# Shaping a nanobody against a Rhizobiaceae DNA methyltransferase

The starting design is a 120-residue nanobody that sits against its target with all three CDR loops and part of its framework. The target is a SAM-dependent DNA methyltransferase from Rhizobiaceae, possibly just one domain of it. Every structure and binding effect here is a computational prediction, with no experimental measurement behind it.

Target sequence: MASKNIGGLMAGGLAISQAEHFYPTPPEPTQSLIDFYGDIIPLIVVEGACGNGAMSRVIAANGFTVLSSDRYHRGFGWGAVDFTSLPAIDAWKRCAMITNPPFFAADEFIIHAHRLGFPFIALYLKQTYWNAAKRYDLWKKYPPKAQHPLSWRVDFTGGRNATMDCMWCCWGDNVPVSNEPLRRP

Starting nanobody: EVQLVESGGGLVQAGGSLRLSCAASGFAFRPDITTWYRQAPGKEREWVAAIFTKGITTYADSVKGRFTISRDNSKNTVYLQMNSLKPEDTAVYYCNVLAFGYGGGFRNYWGQGTQVTVSS

Folding the sequences together gives this model.
């Protein structure tokens, strides 16, 4: 959804199309993933939907080297680099991919991350992500090793909504099979 | 528009050393990923080493401990120091650069290759 009067419309409090996409991931879900997996996560992390860098900063604060991109230039990371257009290079096989993809692109992120060969892939998705007939074949082709609910409620709003019901969905040969809820850091 | 030139190849005895260079011209410095590949006659091209933004390096198992990749940003040059060379390291070595932000996105550049021959 294009917004040519960004300053005026955003100042008017109408954040319908941008609220959930500009709502930076709170630090706790990312920290809980890192706490759980530790040394399984390769030291170089591609964060392919970095937004304003909220998730990238948590990852970097834990000692990782973060390569950050976003389809839109938001003043952080590579800017204007669409993760789904990254070319295959074998160096990705030494990296992790960890991100909160935009809802409309989550399927593409799963497919492309597997094509690029990341040994550790973690996507922050709604818990209902797989509750869709159109995703059955995607599941069969790329079954996740782990789907971690969070053992706390992430408070983005004054009420329960879909953004509070997210999970980490993880893939990788060294990722153990798990549905263990992640503990709040 | 961007030119990558590999150099430093040649003939060397087993156990010897060579240093390859990948010099880039024709673009302003940007954070990037530089990768060395090699291809022996009749074989598929294989990955050797990579250096990422901020200087983090990774290596294929077959060269780890013998090869070192490094970057000199002042010269826009990436090096591959190859020590303890073996006949199976004989190949044409190629430099690959992934450069971001040029014209909205990325560019993927390849050099022409430099021959390394390790005699027993």
């Amino acid at each position: 959804m294009a917004s040519k009067n960004i300053g005026g419309l955003m100042a008017g409090g109408l954040a319908i199309s941008q609220a959930e996409h500009f709502y930076p991931t709170p630090p706790e879900p990312t920290q809980s993933l890192i706490d759980f997996y530790g040394d399984i996560i390769p030291l170089i992390v591609v964060e392919g939907a970095c937004g304003n860098g909220a998730m990238s900063r948590v990852i970097a604060a834990n000692g990782f080297t973060v390569l950050s991109s976003d389809r839109y230039h938001r003043g952080f990371g590579w800017g204007a680099v669409d993760f789904t257009s990254l070319p295959a290079i074998d160096a990705w096989k030494r990296c992790a991919m960890i991100t909160n993809p935009p809802f409309f692109a989550a399927d593409e992120f799963i497919i492309h991350a597997h094509r690029l060969g990341f040994p550790f892939i973690a996507l922050y998705l709604k818990q209902t992500y797989w509750n869709a007939a159109k995703r059955y074949d995607l599941w069969k082709k790329y079954p996740p090793k782990a789907q971690h609910p969070l053992s706390w409620r992430v408070d983005f709003t004054g009420g329960r909504n879909a953004t509070m019901d997210c999970m980490w969905c993880c893939w990788g040969d060294n990722v153990p099979v798990s549905n263990e809820p992640l503990r709040r850091p | 528009e961007v030119q990558l030139v590999e150099s430093g190849g040649g003939l060397v005895q087993a156990g010897g050393s060579l240093r390859l260079s990948c010099a880039a011209s024709g673009f302003a410095f940007r954070p990037d990923i530089t990768t060395w590949y090699r291809q022996a006659p009749g074989k598929e091209r294989e990955w050797v080493a990579a250096i990422f933004t901020k200087g983090i390096t990774t290596y294929a198992d077959s060269v780890k401990g013998r090869f070192t990749i490094s970057r000199d940003n002042s010269k826009n040059t990436v090096y591959l120091q190859m020590n303890s060379l073996k006949p199976e390291d004989t190949a044409v070595y190629y430099c690959n650069v992934l450069a971001f932000g040029y014209g909205g996105g990325f560019r993927n550049y390849w050099g022409q290759g430099t021959q390394v021959t390790v005699s027993s």

Residues are numbered sequentially along each chain, not by an antibody scheme.

In CDR2, F52 rests on a hydrophobic patch formed by the target's I44, L67, A91 and C95, while T58 and the backbone of Y59 meet target R94. The framework's Y37 and W47 lie against target D90, and I33 in CDR1 touches target I89 and W92. CDR3 uses L98, F100 and F106 to cover a surface that includes target W78, V81 and P87.

Each mutant is built on the template, meaning the best design so far, and compared with it. Mutations always refer to the nanobody.

## CDR2 and the surface around target A91 and R94

The first mutant is F52->N + Y59->F + F100->Y, and predicted affinity falls sharply. The model cannot place it reliably, so its contacts are unknown. Asparagine is a small, polar substitute for a ring lying on a hydrophobic patch, which makes it a suspect, but the three mutations cannot be separated.

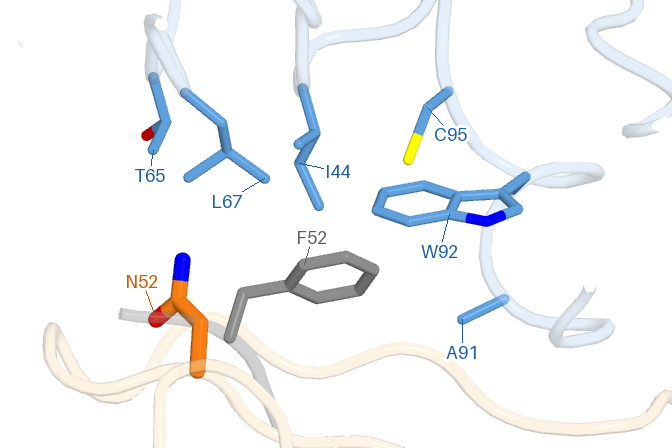
F52->N laid onto the template's pose near target I44, L67, A91 and C95, with the old side chain gray, the new one orange and target residues blue. Throughout, dashed lines are the polar contacts of just the one model drawn; only those that persist from model to model count as bonds in the text.

With F52->W alone, predicted affinity falls, again without a dependable pose. Tryptophan is still aromatic and largely hydrophobic, so the likely trouble is shape: its double ring may not fit between target I44, L67 and A91.

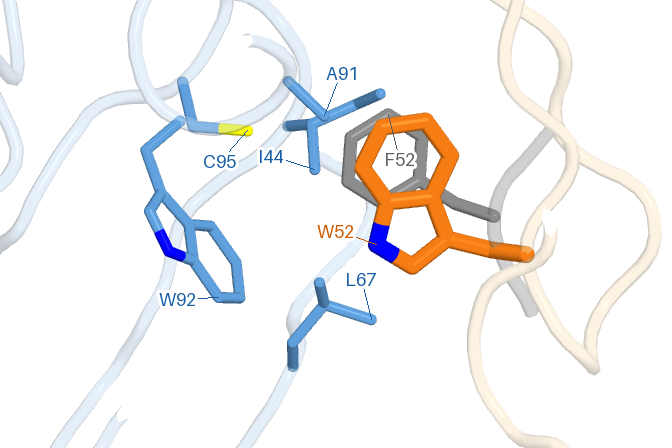
F52->W beside target I44, L67, A91, W92 and C95.

T58->V leaves predicted affinity about level. Valine replaces threonine's hydroxyl with a methyl and still leans on target R94, suggesting that the hydroxyl is dispensable. The pose shifts, and the nanobody's L98 loses touch with target W92. The template keeps threonine.

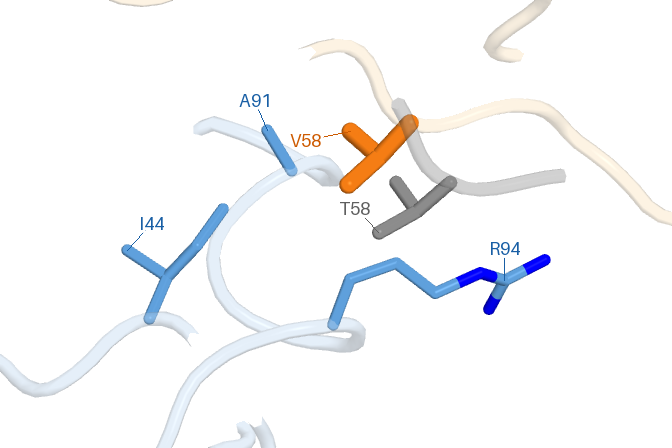
T58->V with target I44, A91 and R94.

## CDR1 and CDR2 alongside the CDR3 glycine at 105

Predicted affinity falls for I56->T + Y59->I + G105->F, whose placement is uncertain. In the template, I56 lies on target I44 and T65, and G105 only grazes target A80 and V81. Threonine offers less hydrophobic surface, and phenylalanine adds bulk where there was no side chain, so either could contribute.

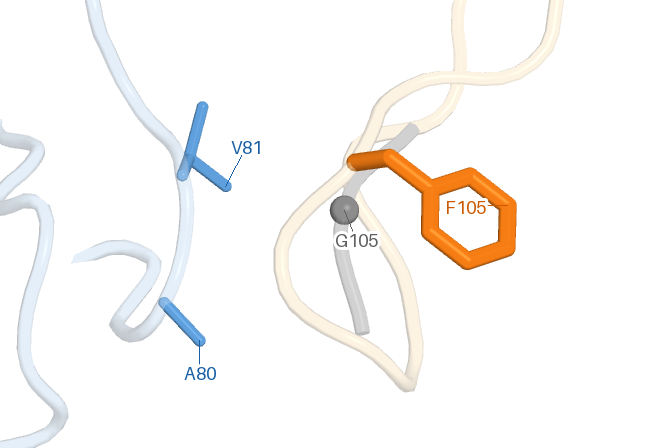
G105->F laid onto the template's pose, next to target A80 and V81.

T58->S + G105->K also brings a fall in predicted affinity, and no clear binding mode emerges. Serine gives up a methyl beside target R94, while lysine puts a long, charged chain into a glycine-rich loop. Which matters more is unresolved.

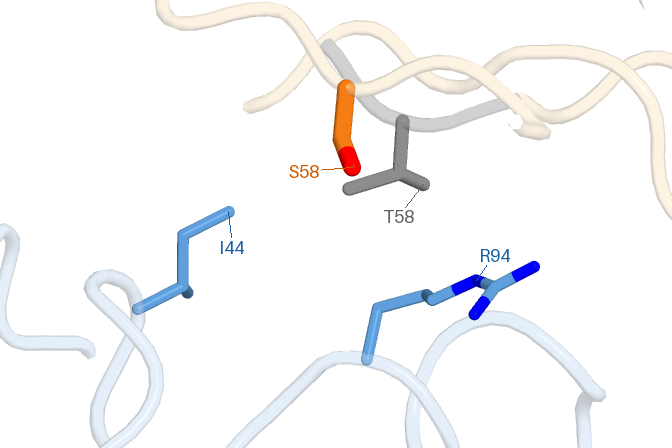
T58->S near target I44 and R94.

For I33->F + G105->S, predicted affinity falls. There is no trustworthy pose to inspect, but a rigid ring may fit target I89 and W92 less well than isoleucine does. Even serine could also restrict a backbone shape that glycine allows.

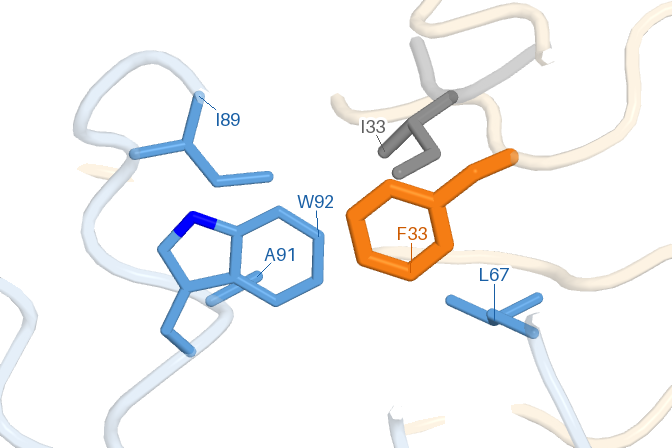
I33->F among target L67, I89, A91 and W92.

The pair I33->M + Y59->L lowers predicted affinity too, leaving the complex poorly defined. Methionine is hydrophobic but more flexible than isoleucine. Y59 bonds to target R94 through its backbone, which leucine could also do, so any cost there may be indirect. The starting design remains the template.

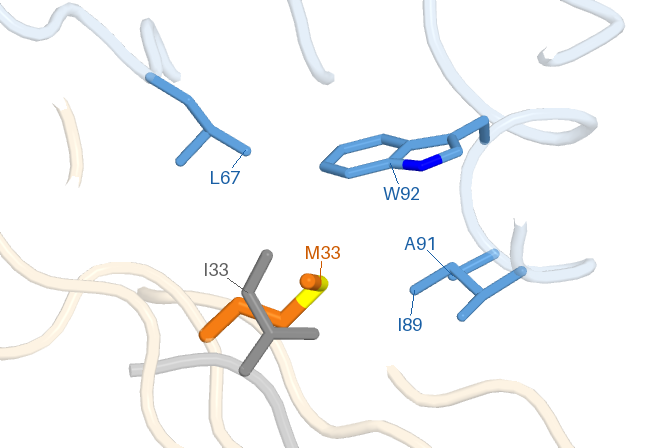
I33->M with target L67, I89, A91 and W92.

## The loops around target W78 and the CDR2 contacts

With R30->S + G101->H, predicted affinity rises. Neither position holds a steady contact with the target before or after, and the gains appear elsewhere in CDR3. G105 forms a backbone-to-backbone hydrogen bond with target G79, F106 reaches target V81, and N108 meets target P87. The mutations may help the loop settle, though neither can be credited alone. This mutant becomes the template.

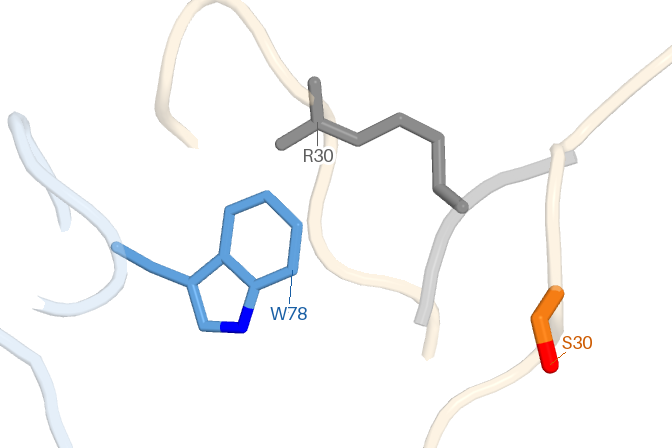
R30->S and target W78.

D32->V + T58->D makes predicted affinity fall, despite attractive new contacts. V32 now touches target L67 and W78, and D58 forms a salt bridge with target R94. However, I33 trades target I89 for A91, F52 loses target L67, and the bond from G105 to target G79 disappears. The additions seem not to repay the disturbance to the existing fit.

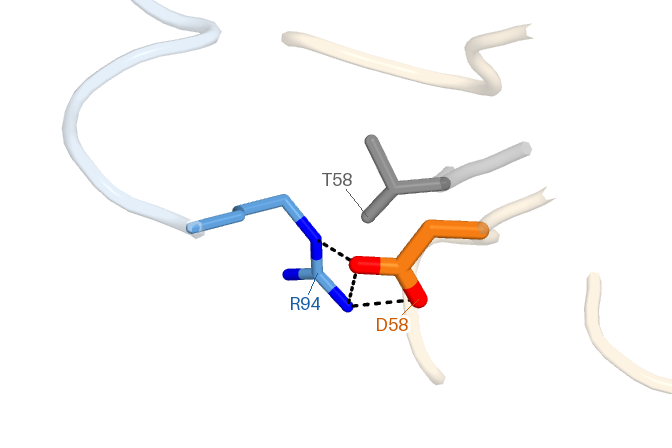
T58->D beside target R94.

Predicted affinity drops steeply with T35->I + F52->R + Y59->L, and the model finds no convincing placement. Arginine would bring a charge onto the hydrophobic patch that F52 covers. Isoleucine could also crowd target A91, which T35 only brushes.

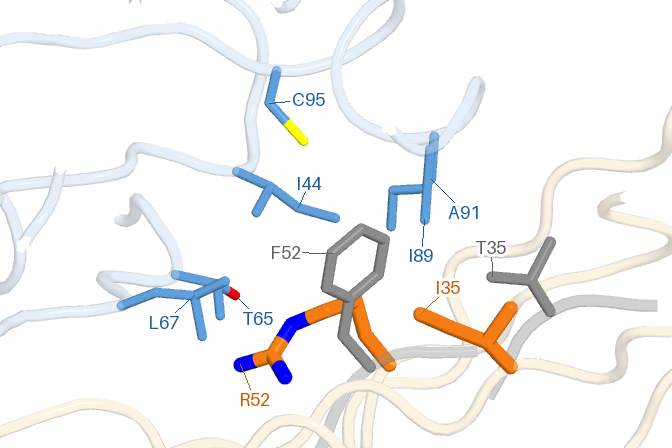
F52->R and T35->I with target I44, L67, I89, A91 and C95.

The single mutation Y102->E raises predicted affinity and is carried into the template. Neither tyrosine nor glutamate makes a lasting target contact at this CDR3 position, so the contacts do not explain the gain. An effect on loop shape or overall charge is possible.

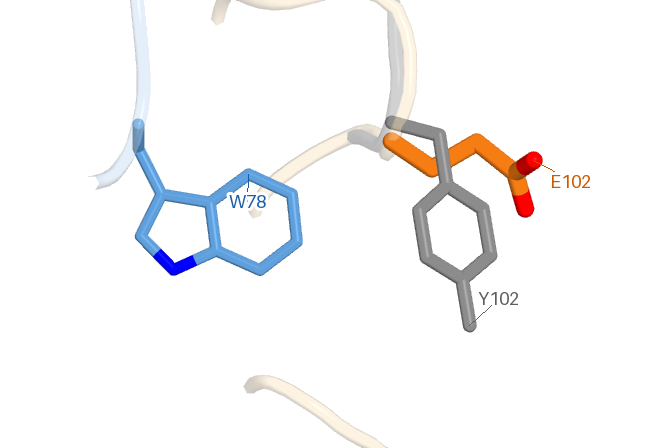
Y102->E and target W78.

## Position 52 and its partners across the loops

I33->F + F52->L + G105->R causes a large fall in predicted affinity, with no reliable pose. It alters the contact with target I89 and W92, removes the ring from the hydrophobic patch, and replaces the glycine now bonded to target G79. Any of these could be costly.

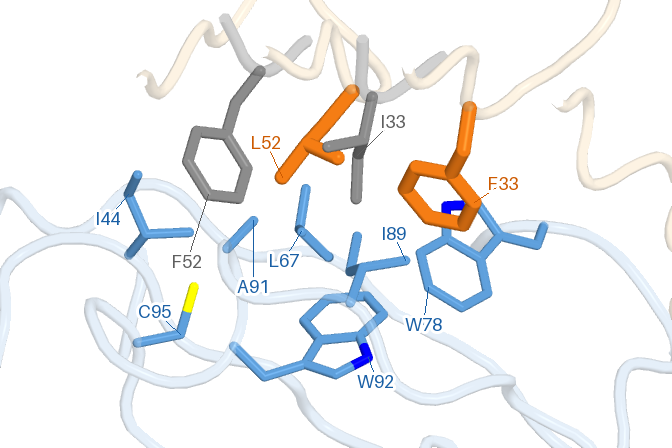
F52->L and I33->F among target I44, L67, I89, A91, W92 and C95.

For F52->L + F100->D, predicted affinity again falls a long way, and the binding mode is unresolved. Both aromatic rings are gone. Leucine may cover the patch less fully, and aspartate is a poor chemical match for target W78 and V81, where F100 sits.

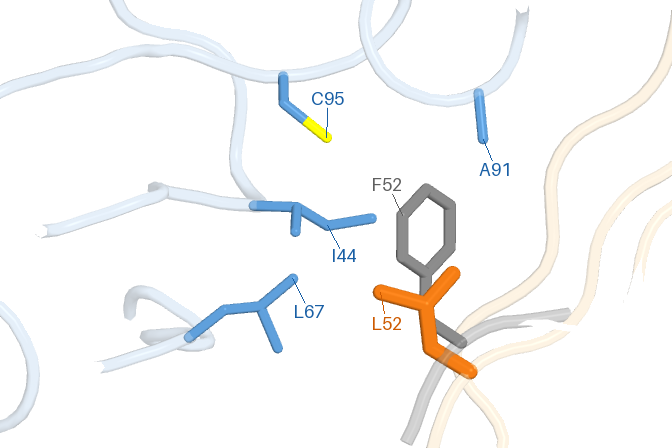
F52->L laid onto the template's pose by target I44, L67, A91 and C95.

I33->P + T53->D + F100->I sends predicted affinity far down, without a credible pose. Proline constrains the CDR1 backbone, aspartate puts a charge near hydrophobic target L67, and isoleucine lacks a flat face for target W78. Their separate effects are unknown.

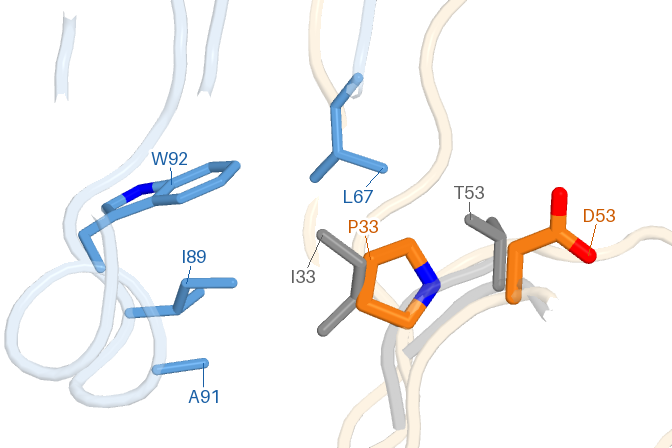
I33->P and T53->D laid onto the template's pose near target L67, I89, A91 and W92.

With F52->Y + Y59->F + N108->Y, predicted affinity rises. Y52 gives up target L67 but keeps I44, A91 and C95, and adds a hydrogen bond to the backbone of target A91. F59 preserves the backbone bond to target R94. Y108 spans target P87 and I89, where asparagine reached only P87, and G103 gains a backbone bond to target H73. Both new tyrosines plausibly help, and all three mutations enter the template.

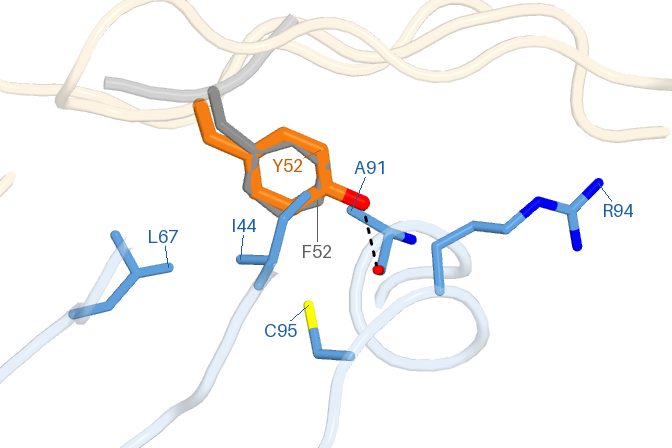
F52->Y with target I44, L67, A91, R94 and C95.

Y52->F + K54->G + Y108->N produces a large fall in predicted affinity. F52 regains target L67 but loses the bond to A91, and N108 no longer reaches target I89. Glycine removes K54's contact with target T65 and its hydrogen bond to the backbone of V66. In CDR3, F100 picks up target L86, but the bonds to target H73 and G79 vanish. This fits a useful role for the tyrosines, although losing K54 could account for much of the drop.

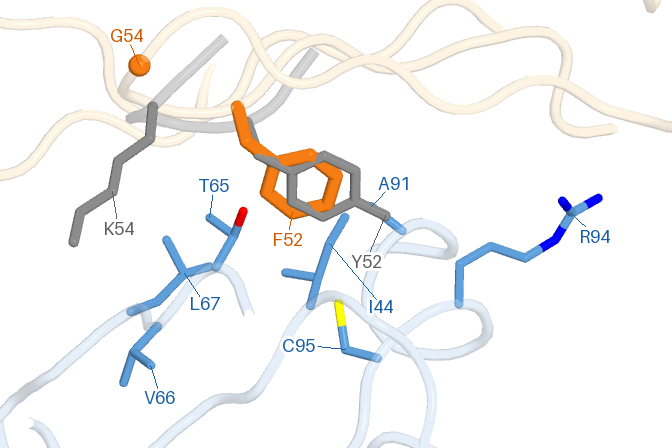
Y52->F and K54->G with target I44, T65, V66, L67, A91 and C95.

## What this target wants from a binder

The best design carries R30->S + F52->Y + Y59->F + G101->H + Y102->E + N108->Y. Its predicted affinity is far above that of the start, and its interface is modelled with confidence.

Final nanobody: EVQLVESGGGLVQAGGSLRLSCAASGFAFSPDITTWYRQAPGKEREWVAAIYTKGITTFADSVKGRFTISRDNSKNTVYLQMNSLKPEDTAVYYCNVLAFHEGGGFRYYWGQGTQVTVSS

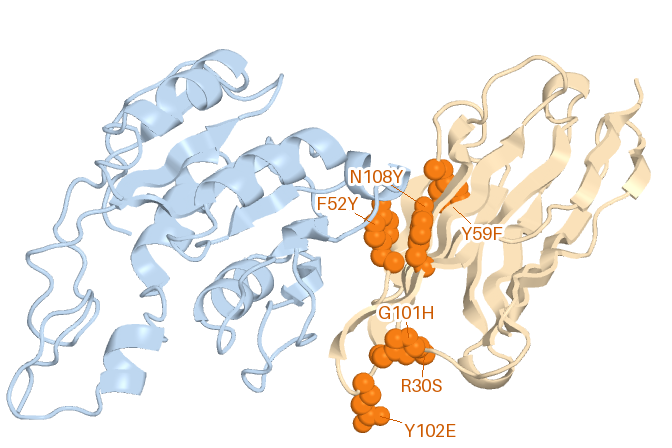
The whole final complex, with the target pale blue, the nanobody pale orange and the side chains that differ from the start as orange spheres.

The predictions favor a single aromatic ring at nanobody position 52, over target I44, A91 and C95. The best design uses tyrosine, which also bonds to the target backbone. Beside it, K54 engages target T65 and V66, and I56 covers target I44. Position 58 accepts threonine or valine against target R94, while position 59 binds that residue through its backbone with either tyrosine or phenylalanine.

Across the rest of the site, the models favor hydrophobic and aromatic cover: I33 on target I89 and W92, F100 on target W78 and V81, and L98, F106 and Y108 around target P87. The framework's Y37 and W47 stay against target D90. G103 and G105 supply backbone hydrogen bonds to the target's loops, and the best design pairs them with S30, H101 and E102, which make no steady contact themselves.

The clearest thing to avoid is tryptophan at 52. Non-aromatic residues there, and replacements for I33, F100 or G105, also accompany lower predicted affinity, though only in combined mutants. A new salt bridge or hydrophobic contact deserves caution when it comes at the expense of the existing fit.